# Engineering an antibody Fv against a JAB domain protein

The starting design is an antibody Fv that sits across helices, strands and loops of a JAB domain-containing protein from Metallosphaera. All structures and binding effects described here are computed, not measured.

Target: MVHIKEKCGIIWNNRLIEIKNISSGSHDFLMDPEQFYRYIDGIQAIVHSHTELCSPSEEDLENMKVWRIPWIIASKSCIAAYLVTDVGVTQISIDPLFLEELKDFVMHLP

Starting design: VH: EVQLVESGAEVVKPGASVKMSCKASGYTSTDSFIHWIKQTPGQGLEWIGAIFLPIGKTSYTQKFKVKATLTSDKSSSTAYMQLSSLTSEDSAVYFCARTPPGNPSSLGYWGQGTSVTVSS VL: DIVMTQSPASLTVSLGQRATISCRASKSLRGVVATTLHWYQQRPGQPPKLLIYLASFLESGVPARFNGSGSGTDFTLNIHPVEEEDAATYYCQHFYRGIWTFGSGTKLEIK

Predicted starting complex, target first:
Amino acid sequence: MVHIKEKCGIIWNNRLIEIKNISSGSHDFLMDPEQFYRYIDGIQAIVHSHTELCSPSEEDLENMKVWRIPWIIASKSCIAAYLVTDVGVTQISIDPLFLEELKDFVMHLP
Amino acid sequence: EVQLVESGAEVVKPGASVKMSCKASGYTSTDSFIHWIKQTPGQGLEWIGAIFLPIGKTSYTQKFKVKATLTSDKSSSTAYMQLSSLTSEDSAVYFCARTPPGNPSSLGYWGQGTSVTVSS
Amino acid sequence: DIVMTQSPASLTVSLGQRATISCRASKSLRGVVATTLHWYQQRPGQPPKLLIYLASFLESGVPARFNGSGSGTDFTLNIHPVEEEDAATYYCQHFYRGIWTFGSGTKLEIK
């Protein structure tokens, strides 16, 4: 099985912007800080890909505590969004108008 | 505990400039915007602009682009706002506010306000 | 740019009753996952305090009697039951393209 880096990005002013994943690992991501800070004044959500499941990983949960804006997890089979609140992680809805762009983001994953 | 402490009240003459400060204390003071908001008596809140402390990136509303200048000192976690060419319309309370780390759209922490009075 | 209009400009509510405050945007605030629409409380002589973020989520330490709702152009802050400490001015605020825009404000008085 081929190891694939997760794709990552942000929703910036209602548009998906792909950000370079500079992680050395095969099952995590680290956004290029130079690209990320370029968009910090308009960020609405963090986006990253999974190979199959759209539930948050243990590492995702830890990162969501640091970046307490919406997170979108997308794969070829699902798309889900989450928010950390005082009571834990809550799944939130995604506006249907933007689902096609999110599907395109993961279209070429194996 | 995060706190924003603003500099003290100012009484100044028309045509002068004033520079006020907003010092962040607590913990994560570098990875967020410091915002400045004007409130005149009997009026609402008016956003002036913001500065992103790590790199000094600024954003202003058009109305204040000439009136206000935002700067920062990253090492002391302090943001500054200078208002120039003061008139009586600049008499107001000026708040600084800060986003929580990682949440750039809401204003979760507020200073106590700096009162500026422009009088002849 | 977007104008945020609140109504009413002021209201008086009896203890224990419901206060309803509206915020209307001059155009839709539709977002991918959430609307960057927030509510603030400003008690007399104090700085504003964040109450509700992303239209409907309570900020830490805010009582459950505060409730935010709405989408598109129309947003509502409800307070039920109203308590004496709720006498304040309430502001909505939207963020878009590096600009933070406040609503016109609504003053709540308790009788």

Numbering is sequential along each chain. Heavy-chain F33, F52 and K57 gather around the target's Y37 to D41 stretch. Light-chain V32 and V33 lie against hydrophobic target residues including I11, P70 and I72, while light-chain L54 and F57 cover target L83. This design begins as the current lead, from which each mutant is made.

## Heavy-chain F52V, light-chain A34F and S60H

Heavy-chain F52 rests on target Y37 and I40, light-chain A34 grazes target P70, and light-chain S60 hydrogen-bonds to target D86. Modeling suggests that these changes greatly loosen binding. No reliable pose emerges to show why.

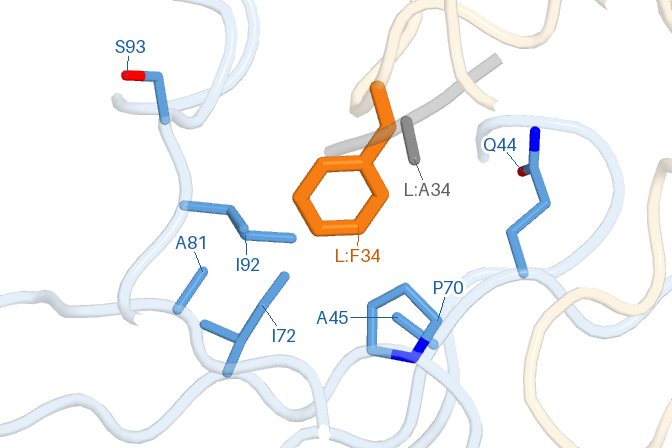
Light-chain A34F near target P70 and I92, with the old side chain gray, the new orange and target residues blue. The close-ups each come from a single predicted structure, whose polar contacts are dashed; the text counts only contacts that most of the models share.

## Heavy-chain G102D, light-chain S60N and F95V

Heavy-chain G102 skims target V66 through I69, light-chain S60 bonds to target D86, and light-chain F95 covers target D41 and G42. The mutant is likely a far poorer binder than the current lead. Its placement is uncertain, so no single change can be blamed.

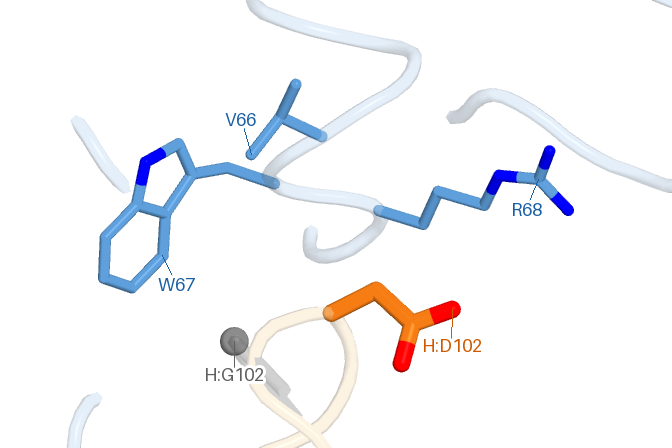
Heavy-chain G102D beside target V66, W67 and R68.

## Heavy-chain P104S, light-chain A34P and F95L

Heavy-chain P104 touches target I43, while light-chain A34 and F95 face target P70 and D41, respectively. This mutant is predicted to underperform the current lead.

The serine bonds to target I43's backbone and the proline meets target I92, but the leucine only brushes target D41 and G42. Heavy-chain K57 also loses its salt bridge to target D41. The weakened grip there may outweigh the gains.

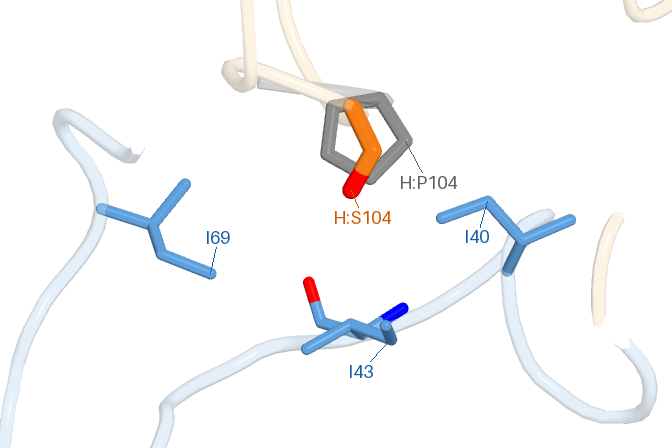
Heavy-chain P104S among target I40, I43 and I69.

## Light-chain R30W

Light-chain R30 forms a salt bridge with target D95, touches target L97 and bonds through its backbone to target N14. The R30W mutant shows poorer predicted binding. Tryptophan keeps only glancing contacts, probably because a rigid, neutral ring cannot replace a flexible cation beside aspartate.

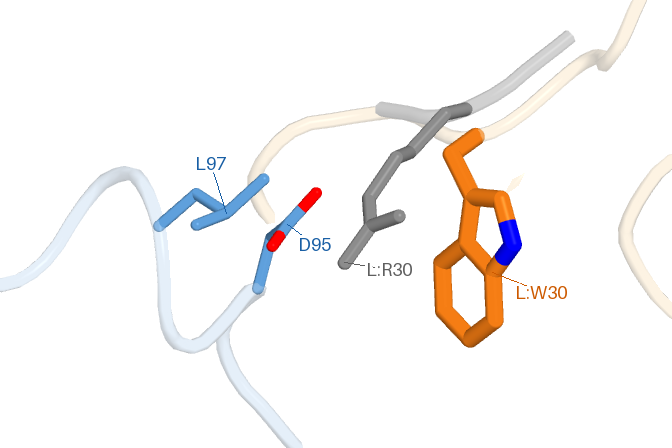
Light-chain R30W beside target D95 and L97.

## Heavy-chain K57Y and P104L, light-chain S60H

Heavy-chain K57 pairs with target D41 and bonds to target R38's backbone; heavy-chain P104 and light-chain S60 contact target I43 and D86, respectively. The calculation suggests much looser binding. There is no dependable pose, though the missing lysine charge is a plausible contributor.

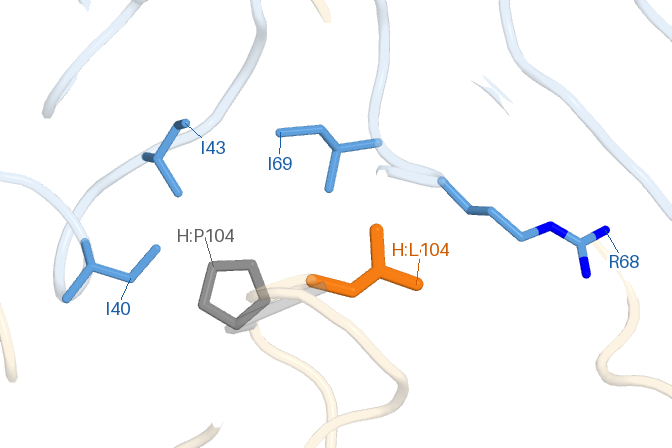
Heavy-chain P104L, overlaid on the earlier design's pose, near target I43 and I69.

## Light-chain V33T, F57L and G98Y

Light-chain V33 nestles against target P70, I72 and I94, light-chain F57 covers target L83 and T85, and light-chain G98 grazes target D41. This is likely a far poorer binder. Its pose is unresolved, but polar threonine may suit the hydrophobic patch badly.

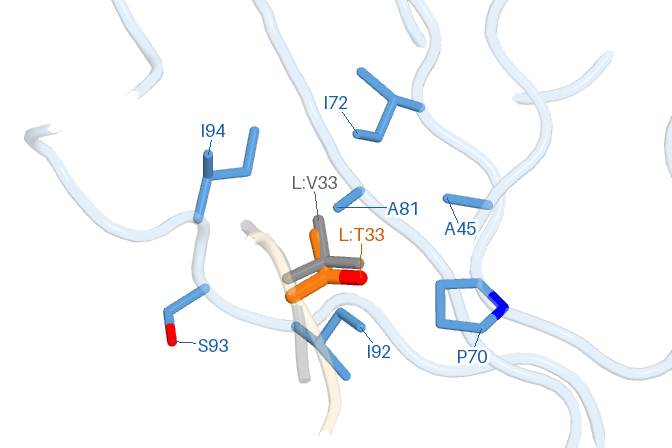
Light-chain V33T among target P70, I72 and I94.

## Heavy-chain K57Y

Here only the lysine that engages target R38 and D41 changes. The mutant is predicted to fall far below the current lead, and it cannot be placed reliably. Tyrosine cannot form the salt bridge, which suggests that the lysine is an anchor.

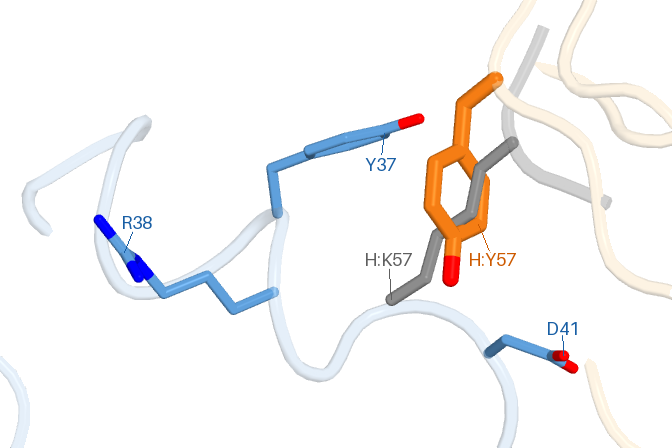
Heavy-chain K57Y near target Y37, R38 and D41.

## Light-chain G31H, F95R and R97T

Light-chain G31 skims target N14, D95 and F98, light-chain F95 covers target D41 and G42, and light-chain R97 contacts target N13. The mutant shows essentially unchanged predicted binding and is not kept.

Histidine bonds to target Q44, the new arginine bonds to the backbone of target D41 and I43, and threonine preserves the contacts with target N13. The added bonds may merely repay the cost of displacing water.

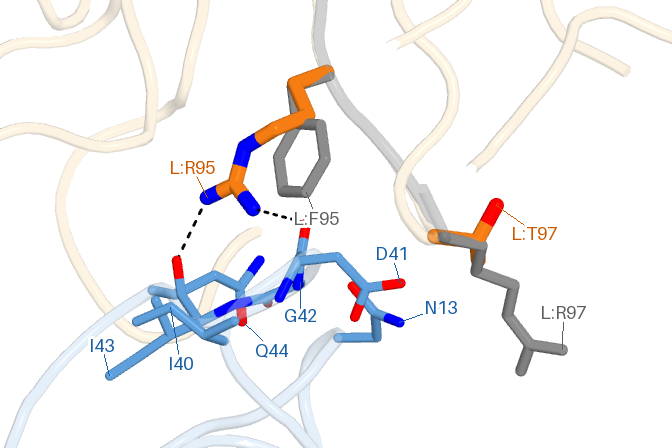
Light-chain F95R and R97T near target N13, D41 and I43.

## Light-chain I99L

Light-chain I99 has no lasting contact with the target. The modeled complex suggests that I99L tightens binding, and this mutant becomes the current lead. Leucine makes no lasting contact either, so the contacts do not explain the gain.

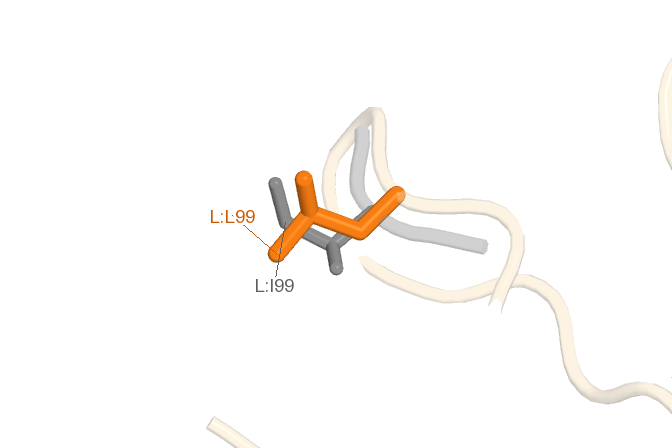
Light-chain I99L, with no target residue close enough to draw.

## Heavy-chain F52I, light-chain V33F and R97G

Heavy-chain F52 meets target Y37 and I40, light-chain V33 occupies the target's P70 patch, and light-chain R97 touches target N13. The mutant likely binds far more weakly than the current lead. Crowding by the new phenylalanine is possible, but there is no trustworthy pose to check.

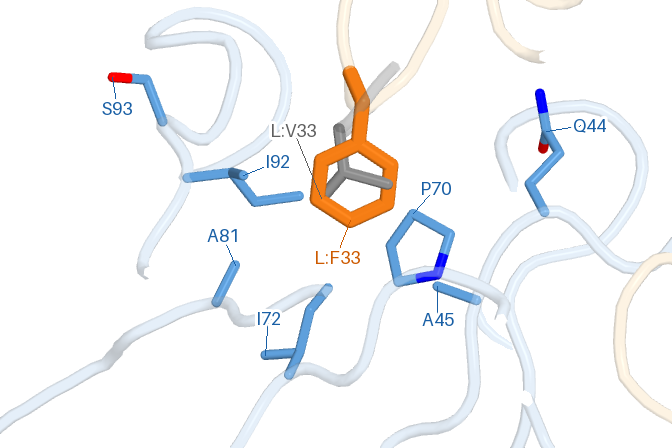
Light-chain V33F among target A45, P70 and I72.

## Light-chain T36H, L54F and R97N

Light-chain T36 makes no persistent contact, light-chain L54 lies on target P70 and L83, and light-chain R97 bonds through its backbone to target N13. This mutant is predicted to outperform the current lead and replaces it.

Histidine rests against target Q44 and bonds to its backbone, phenylalanine keeps leucine's partners, and asparagine adds a hydrogen bond to target N13. Together they appear to outweigh a lost bond between light-chain V32 and target N14.

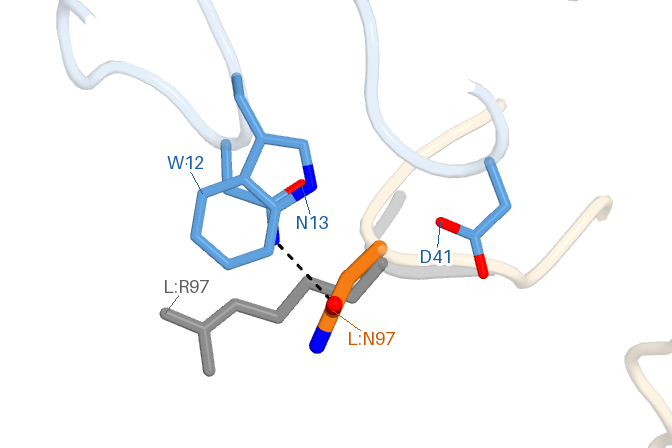
Light-chain R97N near target W12, N13 and D41.

## Heavy-chain F52P, light-chain F54W and F95L

Heavy-chain F52 contacts target Y37 and I40, light-chain F54 target P70 and L83, and light-chain F95 target D41 and G42. The mutant shows much poorer computed binding. No convincing pose results, perhaps because three packing sites are disturbed together.

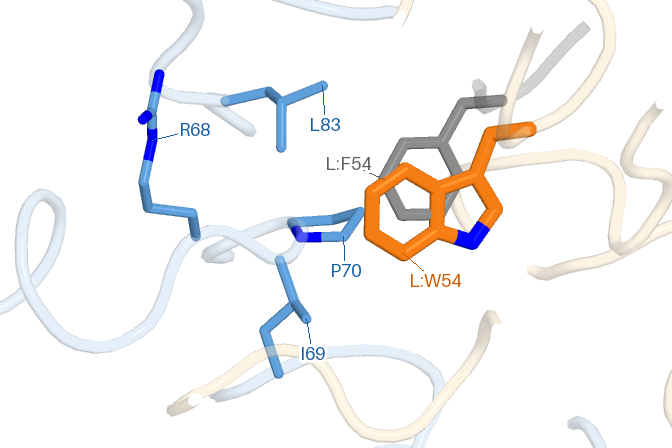
Light-chain F54W near target P70 and L83.

## Light-chain N97H

Light-chain N97 bonds to target N13 through both backbone and side chain. The modeled complex suggests that N97H loosens binding. Histidine retains those bonds and also touches target W12, so the contacts leave the loss unexplained.

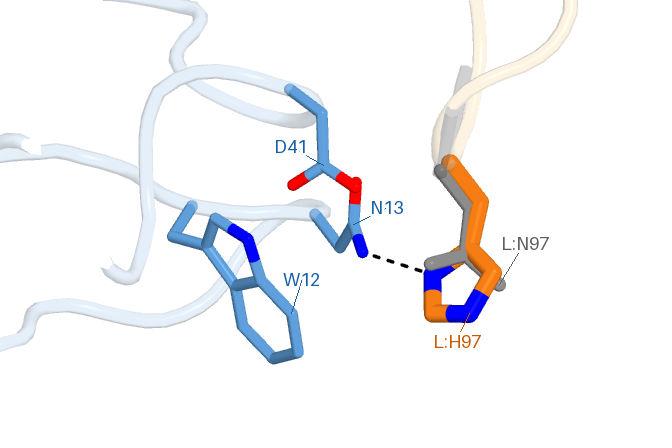
Light-chain N97H beside target W12 and N13.

## Light-chain V32F, V33M and F95Q

Light-chain V32 meets target I11, N14 and F98, light-chain V33 occupies the target's P70 patch, and light-chain F95 covers target D41 and G42. This is likely a far poorer binder than the current lead.

Phenylalanine additionally reaches target R15, E101 and L102, methionine trades target I94 for A45, and glutamine exchanges packing for a bond to target D41's backbone. Heavy-chain P54 loses target Y37. The bulkier replacements for valine may shift how the Fv sits.

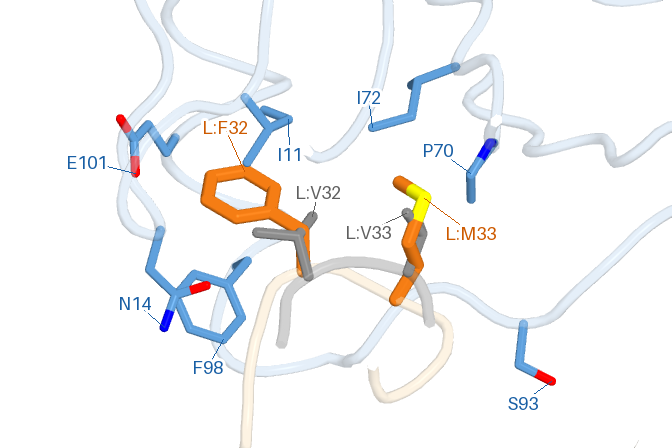
Light-chain V32F and V33M among target I11, P70, I72 and F98.

## Heavy-chain G102F and S106L, light-chain G98K

Heavy-chain G102 only skims target V66 through I69, heavy-chain S106 lacks a stable contact, and light-chain G98 shares a backbone hydrogen bond with target D41. This mutant is predicted to outperform the current lead and is carried forward.

Phenylalanine lies against target F36, Y37, I40 and W67, leucine meets target R68, and lysine keeps the backbone bond while leaning on target D41. Heavy-chain P100 and P101 also gain contacts. Burying the aromatic patch plausibly helps, although no mutant isolates that change.

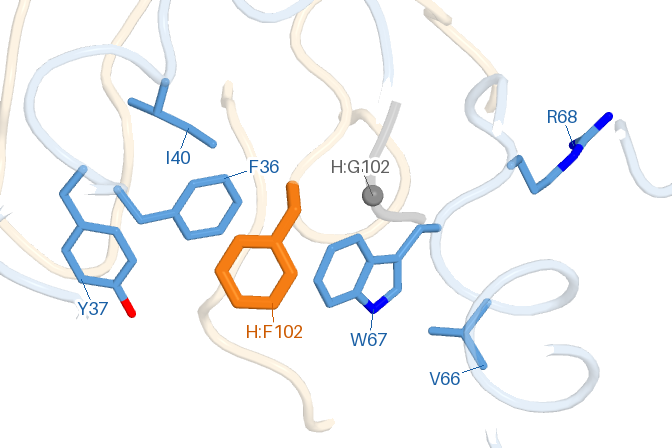
Heavy-chain G102F among target F36, Y37, I40 and W67.

## Light-chain S60R

Light-chain S60 now only brushes target D86. The S60R mutant shows about the same predicted binding and is not kept. Arginine touches the aspartate without forming a salt bridge, which may explain why its charge adds little.

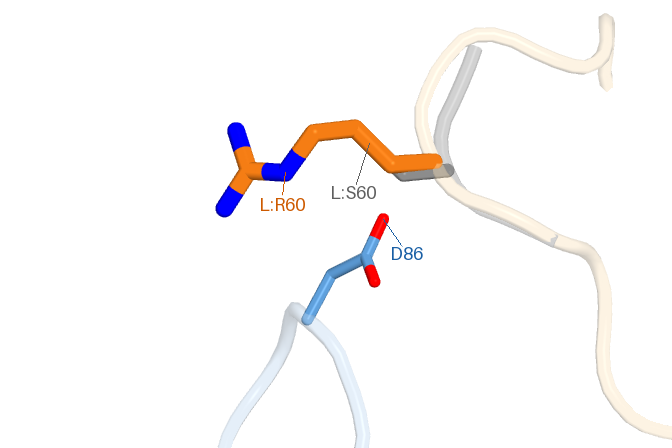
Light-chain S60R beside target D86.

## What the target wants from a binder

The best design combines heavy-chain G102F and S106L with light-chain T36H, L54F, R97N, G98K and I99L. It is predicted to bind far better than the starting design, through a confidently modeled interface.

Final design: VH: EVQLVESGAEVVKPGASVKMSCKASGYTSTDSFIHWIKQTPGQGLEWIGAIFLPIGKTSYTQKFKVKATLTSDKSSSTAYMQLSSLTSEDSAVYFCARTPPFNPSLLGYWGQGTSVTVSS VL: DIVMTQSPASLTVSLGQRATISCRASKSLRGVVATHLHWYQQRPGQPPKLLIYFASFLESGVPARFNGSGSGTDFTLNIHPVEEEDAATYYCQHFYNKLWTFGSGTKLEIK

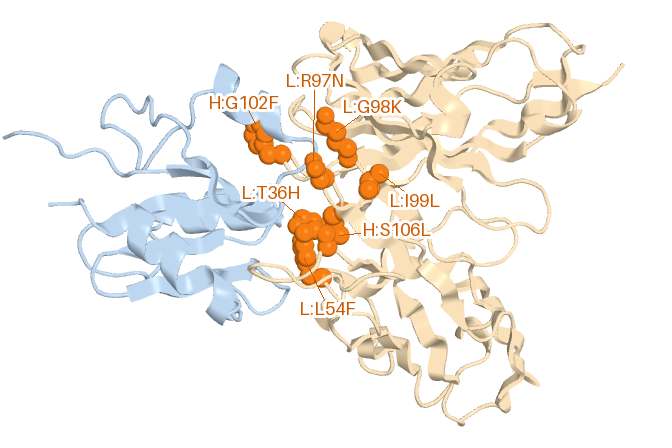
The final complex, with the target pale blue, the binder pale orange and changed side chains as orange spheres.

The predictions favor positive side chains at heavy-chain 57 and light-chain 30, opposite target D41 and D95. They favor compact valines at light-chain 32 and 33, against the target's I11 and P70 patches. Phenylalanines carry much of the packing: heavy-chain 33, 52 and 102 around target I40, light-chain 54 and 57 over target L83, and light-chain 95 over target G42, although arginine is tolerated at that last position in one combination. In the light chain, asparagine is preferred to histidine at 97 and leucine to isoleucine at 99, while histidine at 36 supplies a bond to target Q44.

The predictions argue against replacing either charged anchor with an aromatic residue. Less certainly, since these changes come in groups, they also argue against enlarging the valines, making light-chain 33 polar or removing the ring at heavy-chain 52. Added contacts alone do not ensure better predicted binding.